Client: What is the target, and where does the binder sit?

Consultant: It is a DUF3793 domain-containing protein from Lachnospiraceae. The site spans helices and loops, mixing hydrophobic patches with several lysines and arginines.

Client: Here is the target sequence: MSREIFELVREMDLKNIEIQLALQCAPLITGLKVSNLLIVSLENAGQVTAIIEKSGLSYYKMLQTKEKVTFLLYRRKQLEEFLCRREIRQFFRQEGYQVFQFGRILRTFQMRYATYMEERGEFPHEMGLLLGYPLEDVRGFMENEGKYFLYAGYWKVYENMTEKLKLFRKFEVAKETLLSLIYNGVCMEEIMTSYAG

And here is the starting minibinder, 83 residues long: GVEELLAKAKKIGHKFISGEKSAKDVREDLKKLLKEAEKEKDEKGAEKLMSKIEKLIKIMEEVEKGWPFEGPVEFRILEILFN

The two are predicted to dock like this:
């Protein structure tokens, strides 16, 4: 996050759900990633789903605590197509997924995510793929136990660092763009409509 | 004072968010800041500041052990620092 945007965020109301969407999900909203996680207060969950239902994006509730809700936000068609790729299906099979139907994959991931967050299970490495991280970096993370990465940005990079740093810069520009639009009074529905392709 | 220490916490948080410093280095800086805050524990707002610093340290430990999550980690840091 640039210094200019950091100073701008200082003047913003971080309780505003549209600012939270921009901060957490700009890569998804601008079409640069297939998915993002979103963490919001429980009281804002209904407002989030209402916004997302109008946007053409999809959501899946991953975890709910007394105070917060975690959603997986995603582009359904693109995520389904990605999960159908042979090497990706093989990865999920190796992680213990037996039923390879989209809704069942999300339900299984939800259970594994919750178990991990309750400190009762192993880290669900398929999360990286569901968040749109490259397979080679997910495998690099697993093989190296999260060590010896070339760069730590939006994810830990193990290969093709130059190209991925350029992509991370695009994610930062997307976030800066959305925050600037919101600061100047453009609502999230208009923003999402402008990026709908 | 407490206000000056909060400004330091914001600068440390920005160094992580910008990618200037690793989670490990930021955690160490926050531990030093926590010790400074403890010296002022009787001042108004010191307990709240110390709680914020402790929460930030825990987030750095999570990042060191797991995947850096782009939006949620950054948002959690900003939420602590500005609320």
């Amino acid at each position: 996050m640039s210094r200019e945007i950091f100073e701008l965020v200082r003047e913003m109301d971080l309780k505003n759900i549209e600012i939270q969407l921009a901060l957490q999900c700009a890569p998804l909203i601008t079409g640069l990633k297939v998915s993002n996680l979103l963490i919001v207060s429980l009281e804002n969950a209904g407002q989030v789903t209402a916004i997302i239902e109008k946007s053409g994006l999809s959501y899946y509730k991953m975890l709910q605590t007394k105070e917060k809700v975690t959603f997986l936000l995603y582009r359904r068609k693109q995520l389904e197509e990605f999960l159908c790729r042979r090497e990706i299906r093989q990865f999920f099979r190796q992680e213990g997924y037996q039923v390879f139907q989209f809704g069942r994959i999300l339900r299984t991931f939800q259970m594994r995510y919750a178990t991990y967050m309750e400190e009762r299970g192993e880290f669900p490495h398929e999360m990286g793929l569901l968040l749109g991280y490259p397979l080679e970096d997910v495998r690099g993370f697993m093989e190296n136990e999260g060590k010896y990465f070339l760069y730590a940005g939006y994810w830990k990079v193990y290969e093709n660092m130059t190209e991925k740093l350029k992509l991370f810069r695009k994610f930062e520009v997307a976030k800066e763009t959305l925050l600037s639009l919101i600061y100047n009074g453009v609502c999230m529905e208009e923003i999402m409509t402008s990026y709908a392709g | 004072g407490v206000e000056e220490l909060l400004a330091k916490a914001k600068k440390i948080g920005h160094k992580f968010i910008s990618g200037e410093k690793s989670a490990k280095d930021v955690r160490e800086d926050l531990k030093k800041l926590l010790k400074e805050a403890e010296k002022e524990k009787d001042e108004k707002g010191a307990e709240k500041l110390m709680s914020k610093i402790e929460k930030l340290i825990k987030i750095m430990e999570e990042v060191e052990k797991g995947w850096p999550f782009e939006g949620p980690v950054e948002f959690r840091i900003l939420e602590i620092l500005f609320n």

Consultant: The binder engages mainly through helix 1, helix 4 and the loop before helix 4. All structures and binding effects here, however plausible, are computed rather than measured.

Client: What happens with binder Trp67 to Ser, Glu70 to Asp and Leu78 to Ala?

Consultant: Predicted binding is far weaker. Originally, loop residue Trp67 lies against target aromatics, while on helix 4 Glu70 pairs with target Lys33 and Leu78 meets target Phe6, Val9 and Leu23. Shrinking all three leaves no reliable pose, and the blame cannot be divided.

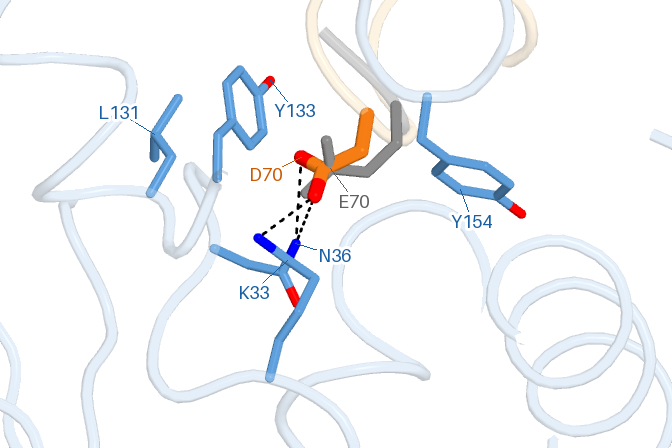
Binder Glu70 to Asp, old side chain gray and new orange, with target Lys33, Asn36 and Tyr133 in blue. Dashes in these pictures mark polar contacts in a single prediction; only those that persist from model to model count as bonds in the text.

Client: And Leu78 to Phe alone?

Consultant: It ranks about the same, so the start remains the incumbent, the design to beat. The ring keeps leucine's partners and adds target Met1, while binder Phe82 loses target Leu14. This patch seems to tolerate either hydrophobic side chain.

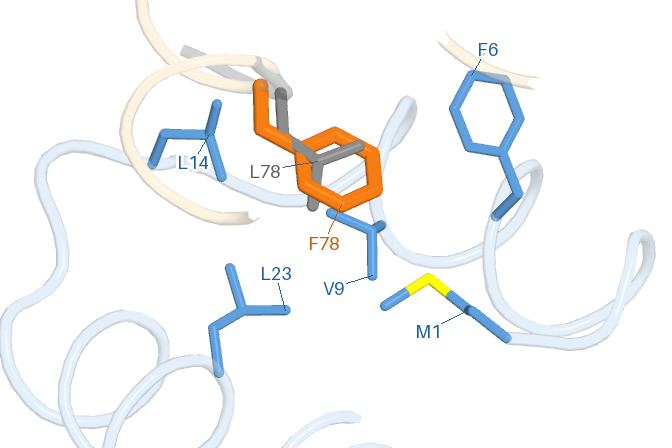
Binder Leu78 to Phe, with target Met1, Phe6, Val9 and Leu23.

Client: What about Ala7 to Glu, on helix 1?

Consultant: Computed binding goes up, making this the incumbent. Alanine has no consistent contact, whereas glutamate just reaches target Arg10. Charge attraction may explain the gain, although binder Lys10 now also sits near that arginine.

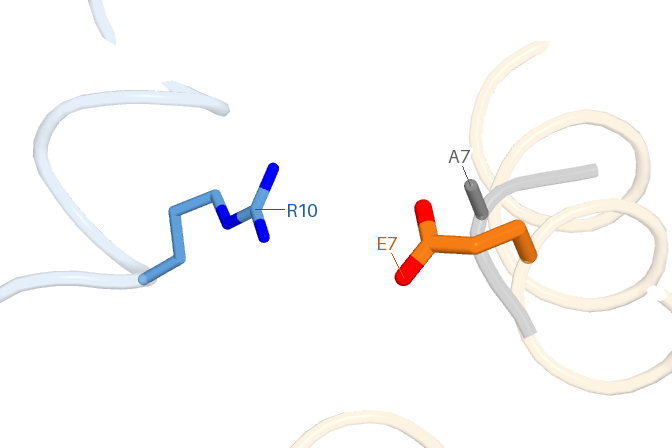
Binder Ala7 to Glu, with target Arg10.

Client: How do Ser18 to Leu, Phe69 to His and Phe82 to Tyr fare?

Consultant: That variant scores below the incumbent. On helix 1, Leu18 trades serine's slight contact with target Met1 for packing against Arg3 and Phe6. But loop residue 69 loses its light touch on the target, and on helix 4 Tyr82 only grazes target Arg10, where phenylalanine rests against Phe6, Arg10 and Leu14. The losses may outweigh the gains.

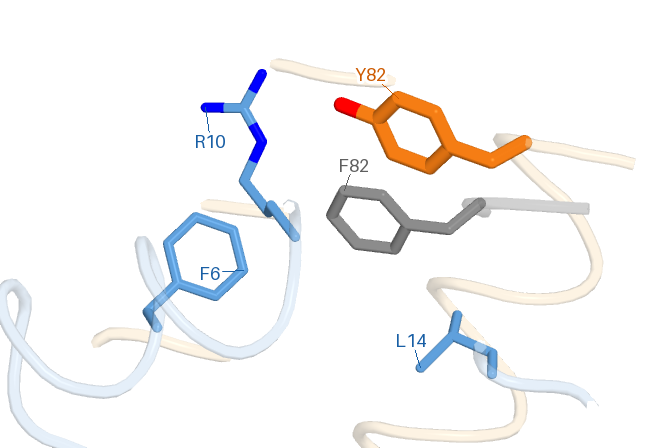
Binder Phe82 to Tyr, with target Phe6, Arg10 and Leu14.

Client: What does Glu70 to Arg do?

Consultant: Predicted binding is essentially unchanged, and the incumbent stays. The salt bridge to target Lys33 and hydrogen bond to Asn36 disappear, while contact with Tyr154 remains. New packing by binder Ile17 and Phe69 may compensate.

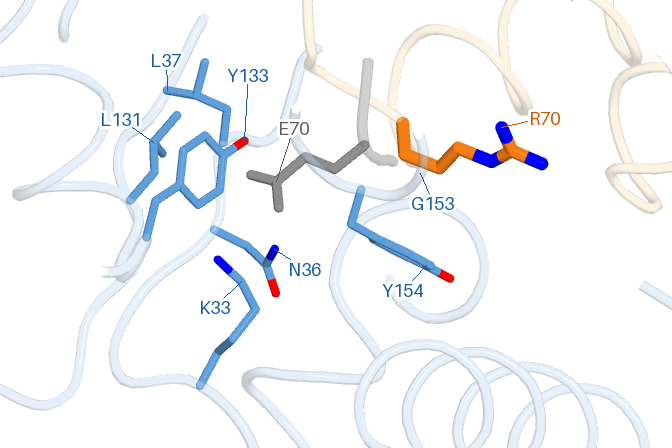
Binder Glu70 to Arg, with target Lys33, Asn36 and Tyr154.

Client: And His14 to Met, on helix 1?

Consultant: It is a poorer predicted binder. Histidine lies against target Arg3 and Phe6, but methionine keeps only Phe6, and binder Leu78 and Phe82 also lose packing. The flat, polar ring probably fits here better than a flexible chain.

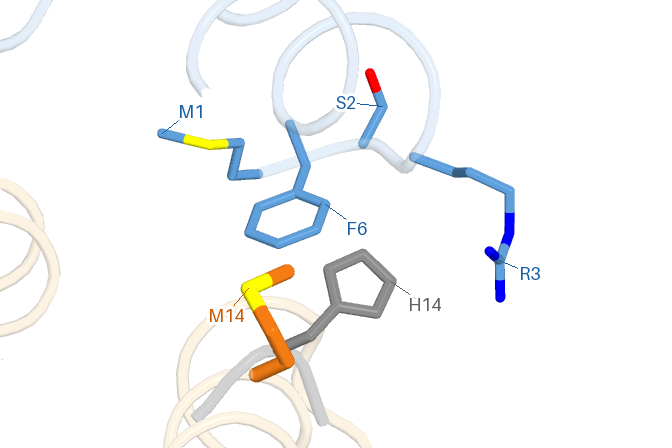
Binder His14 to Met, with target Arg3 and Phe6.

Client: Suppose His14 to Tyr, Leu78 to Trp and Phe82 to Ile come together?

Consultant: The variant ranks far worse. All three original residues gather around target Phe6, so reshaping them may spoil the fit. With no trustworthy pose, the new contacts are unknown.

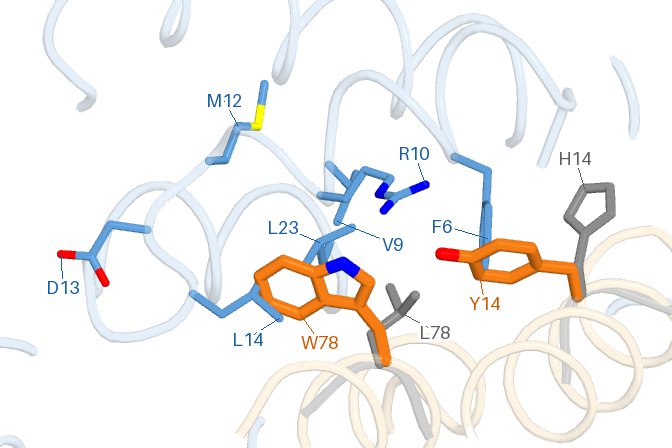
Binder Leu78 to Trp and His14 to Tyr, laid onto the incumbent's pose, with target Phe6, Val9, Arg10 and Leu23.

Client: What about His14 to Val with Phe82 to Asp?

Consultant: Computed binding goes down sharply. Val14 keeps target Phe6 but loses Arg3, and Asp82 retains only target Leu14. A charge beside that hydrophobic surface is probably costly, though neither substitution is isolated.

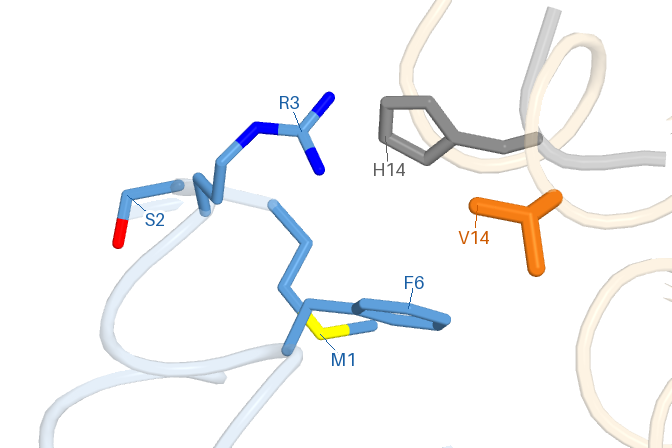
Binder His14 to Val, with target Arg3 and Phe6.

Client: And Glu70 to Ile, Gly71 to His and Phe82 to Val, all on helix 4?

Consultant: Predicted binding is weaker. The pose shifts, and Ile70 trades glutamate's polar partners for target Phe123 and Met127. His71 meets target Ile39 and hydrogen-bonds to Tyr113, where glycine only skims Leu23 and Gln24. Val82 loses target Phe6 and Arg10. The new contacts apparently fail to repay the old ones.

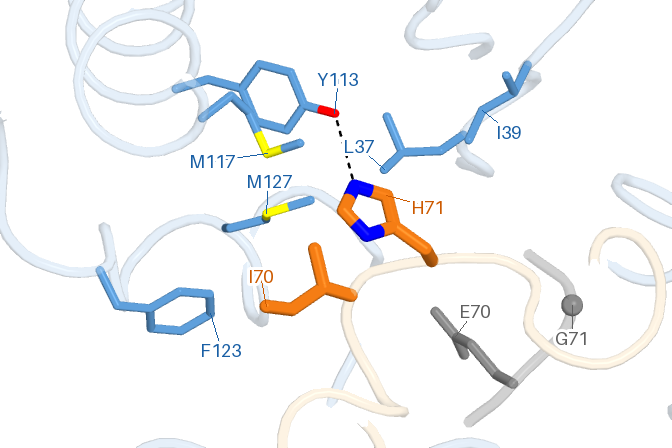
Binder Glu70 to Ile and Gly71 to His, the old binder laid onto the new pose, with target Ile39, Tyr113, Phe123 and Met127.

Client: How does Pro72 to Ile compare?

Consultant: It ranks better and becomes the incumbent. Proline touches target Leu37 and Ile39, and isoleucine only Ile39, so the contacts don't explain it. Replacing proline might let the start of helix 4 settle differently.

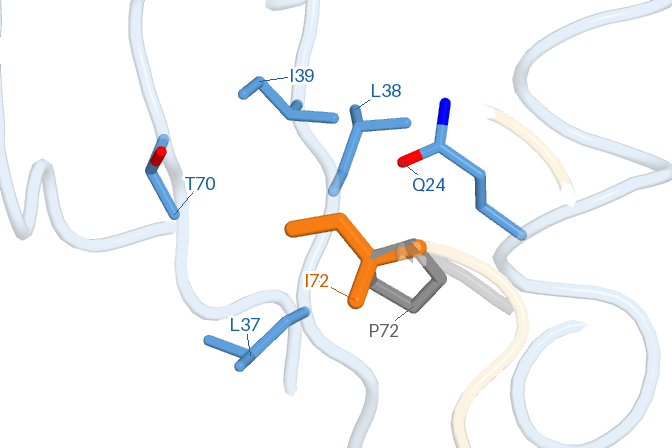
Binder Pro72 to Ile, with target Leu37 and Ile39.

Client: What about Glu70 to Leu with Glu74 to Leu?

Consultant: This is a poorer predicted binder. Leu70 rests on target Tyr154 and Leu74 adds target Leu23, but helix 4 loses its salt bridges to target Lys33 and Lys175. Since arginine is tolerated at 70, losing Glu74 may matter, but the pair cannot establish that.

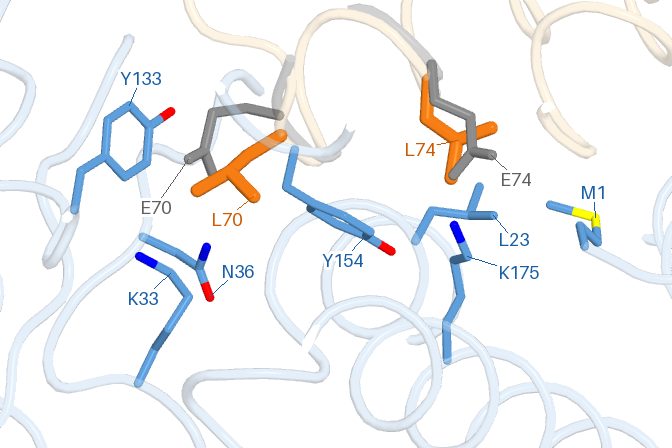
Binder Glu70 to Leu and Glu74 to Leu, with target Leu23, Lys33, Tyr154 and Lys175.

Client: And Lys10 to Glu with Trp67 to Asn?

Consultant: Predicted binding is stronger, and both carry forward. On helix 1, Glu10 replaces a like-charge encounter with a salt bridge to target Arg10. Asn67 only brushes target Phe123, giving up tryptophan's packing, which in the preceding incumbent involves target Tyr113 and Met117. The charge reversal is a plausible cause, but its share is unknown.

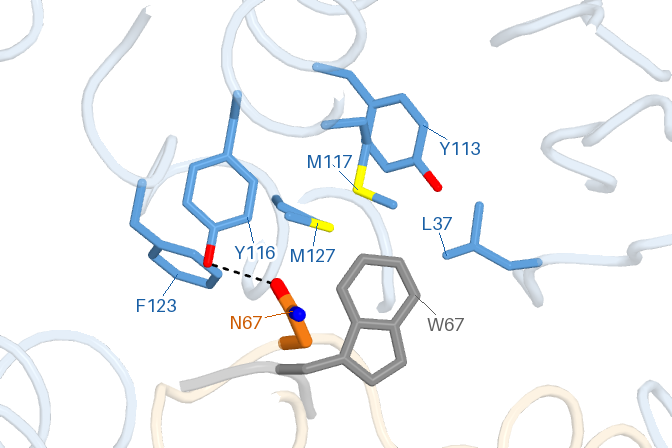
Binder Trp67 to Asn, with target Tyr113, Met117 and Phe123.

Client: What does Glu10 to Phe do?

Consultant: It scores below the incumbent. Phenylalanine lies against target Arg10, and binder Glu7 takes over the salt bridge. In this setting, that arrangement seems less favorable than having both glutamates nearby.

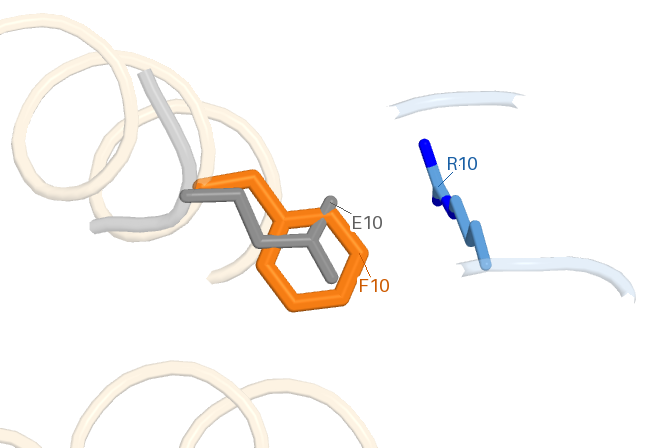
Binder Glu10 to Phe, with target Arg10.

Client: And next door, Lys11 to Asp?

Consultant: Computed binding holds about level, so Lys11 stays. Aspartate forms a salt bridge with target Arg3, where lysine has no lasting contact. The cost of shedding water may cancel the attraction.

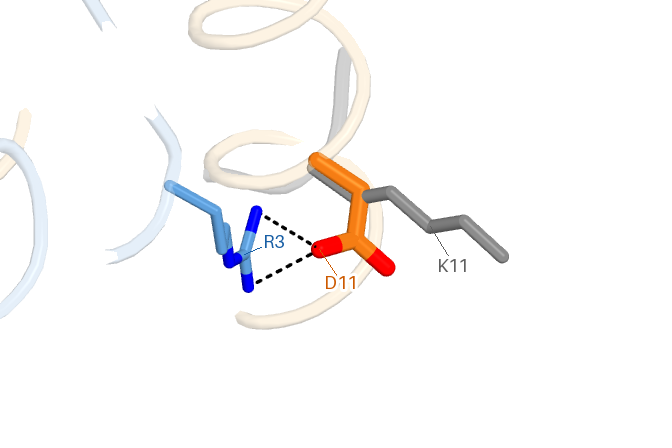
Binder Lys11 to Asp, with target Arg3.

Client: How about Val63 to Lys with Glu70 to Trp?

Consultant: That variant ranks worse. On helix 3, Lys63 grazes target Lys156 much as valine does, while binder Glu64 loses its backbone hydrogen bond there. Trp70 exchanges polar bonds to target Lys33, Asn36 and Tyr133 for contact with Tyr154. Either substitution could be responsible.

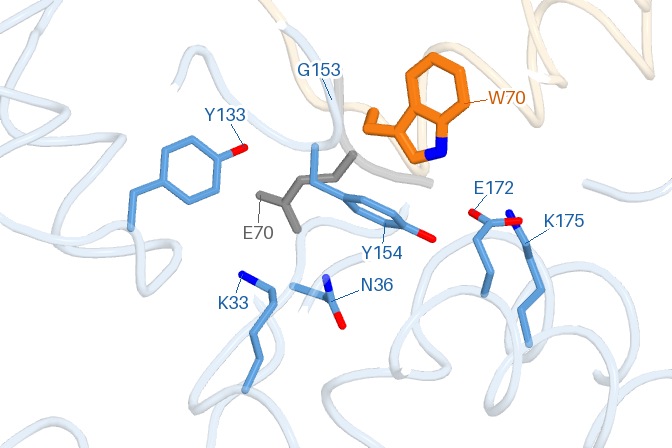
Binder Glu70 to Trp, with target Lys33, Asn36, Tyr133 and Tyr154.

Client: What about Glu10 to Phe, Phe69 to Pro and Glu70 to Arg?

Consultant: It is a better predicted binder, and all three are kept. Phe10 meets both target Phe6 and Arg10, with binder Glu7 supplying the salt bridge. Residue 69 leaves the target's Gly153 to Lys156 loop for Leu37, and Arg70 gives up glutamate's polar bonds to lie against target Tyr154. Phe10 alone ranks worse and Arg70 is neutral in an earlier background, so proline may reshape the binder loop, or the substitutions may depend on one another.

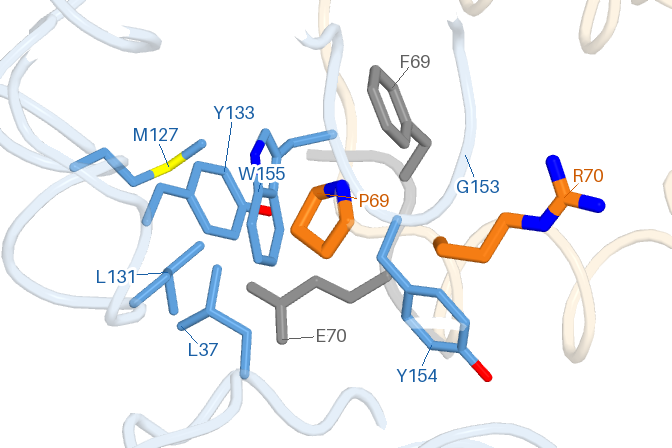
Binder Phe69 to Pro and Glu70 to Arg, with target Leu37, Tyr133 and Tyr154.

Client: Which design ranks best overall?

Consultant: That one, with far stronger predicted binding than the start. It carries Glu7, Phe10, Asn67, Pro69, Arg70 and Ile72: GVEELLEKAFKIGHKFISGEKSAKDVREDLKKLLKEAEKEKDEKGAEKLMSKIEKLIKIMEEVEKGNPPRGIVEFRILEILFN

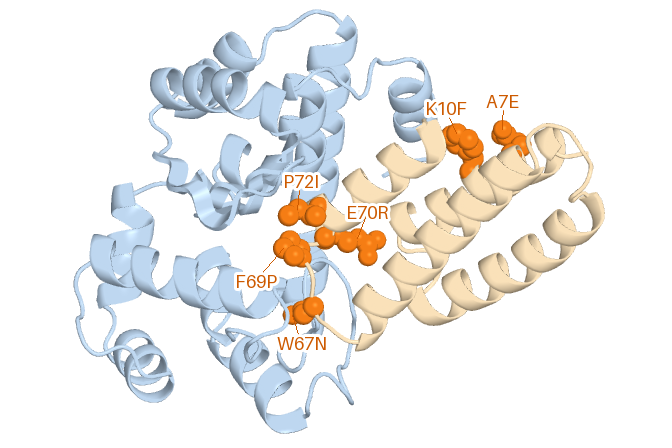
The final complex, target pale blue and binder pale orange, with side chains that differ from the start as orange spheres.

Client: So what does this target want from a binder?

Consultant: The predictions favor a hydrophobic face on helix 4: Ile72 against target Leu37 and Ile39, then Phe75, Leu or Phe at 78, and Phe82 across the surface around target Phe6, Leu14 and Leu23. Alongside, binder Glu74 and Glu79 pair with target Lys175 and Lys68, though binder positions 75 and 79 are never varied.

On helix 1, they favor His14 against target Arg3 and Phe6, and an acidic side chain near target Arg10. Binder Phe10 is favored only in company with Pro69 and Arg70, and the loop can carry a small polar Asn67, which hydrogen-bonds to the backbone of target Lys156.

They disfavor replacing binder His14, and every combination that replaces Phe82 or Glu74, or puts a hydrophobic residue at 70, ranks worse, although those substitutions are never isolated.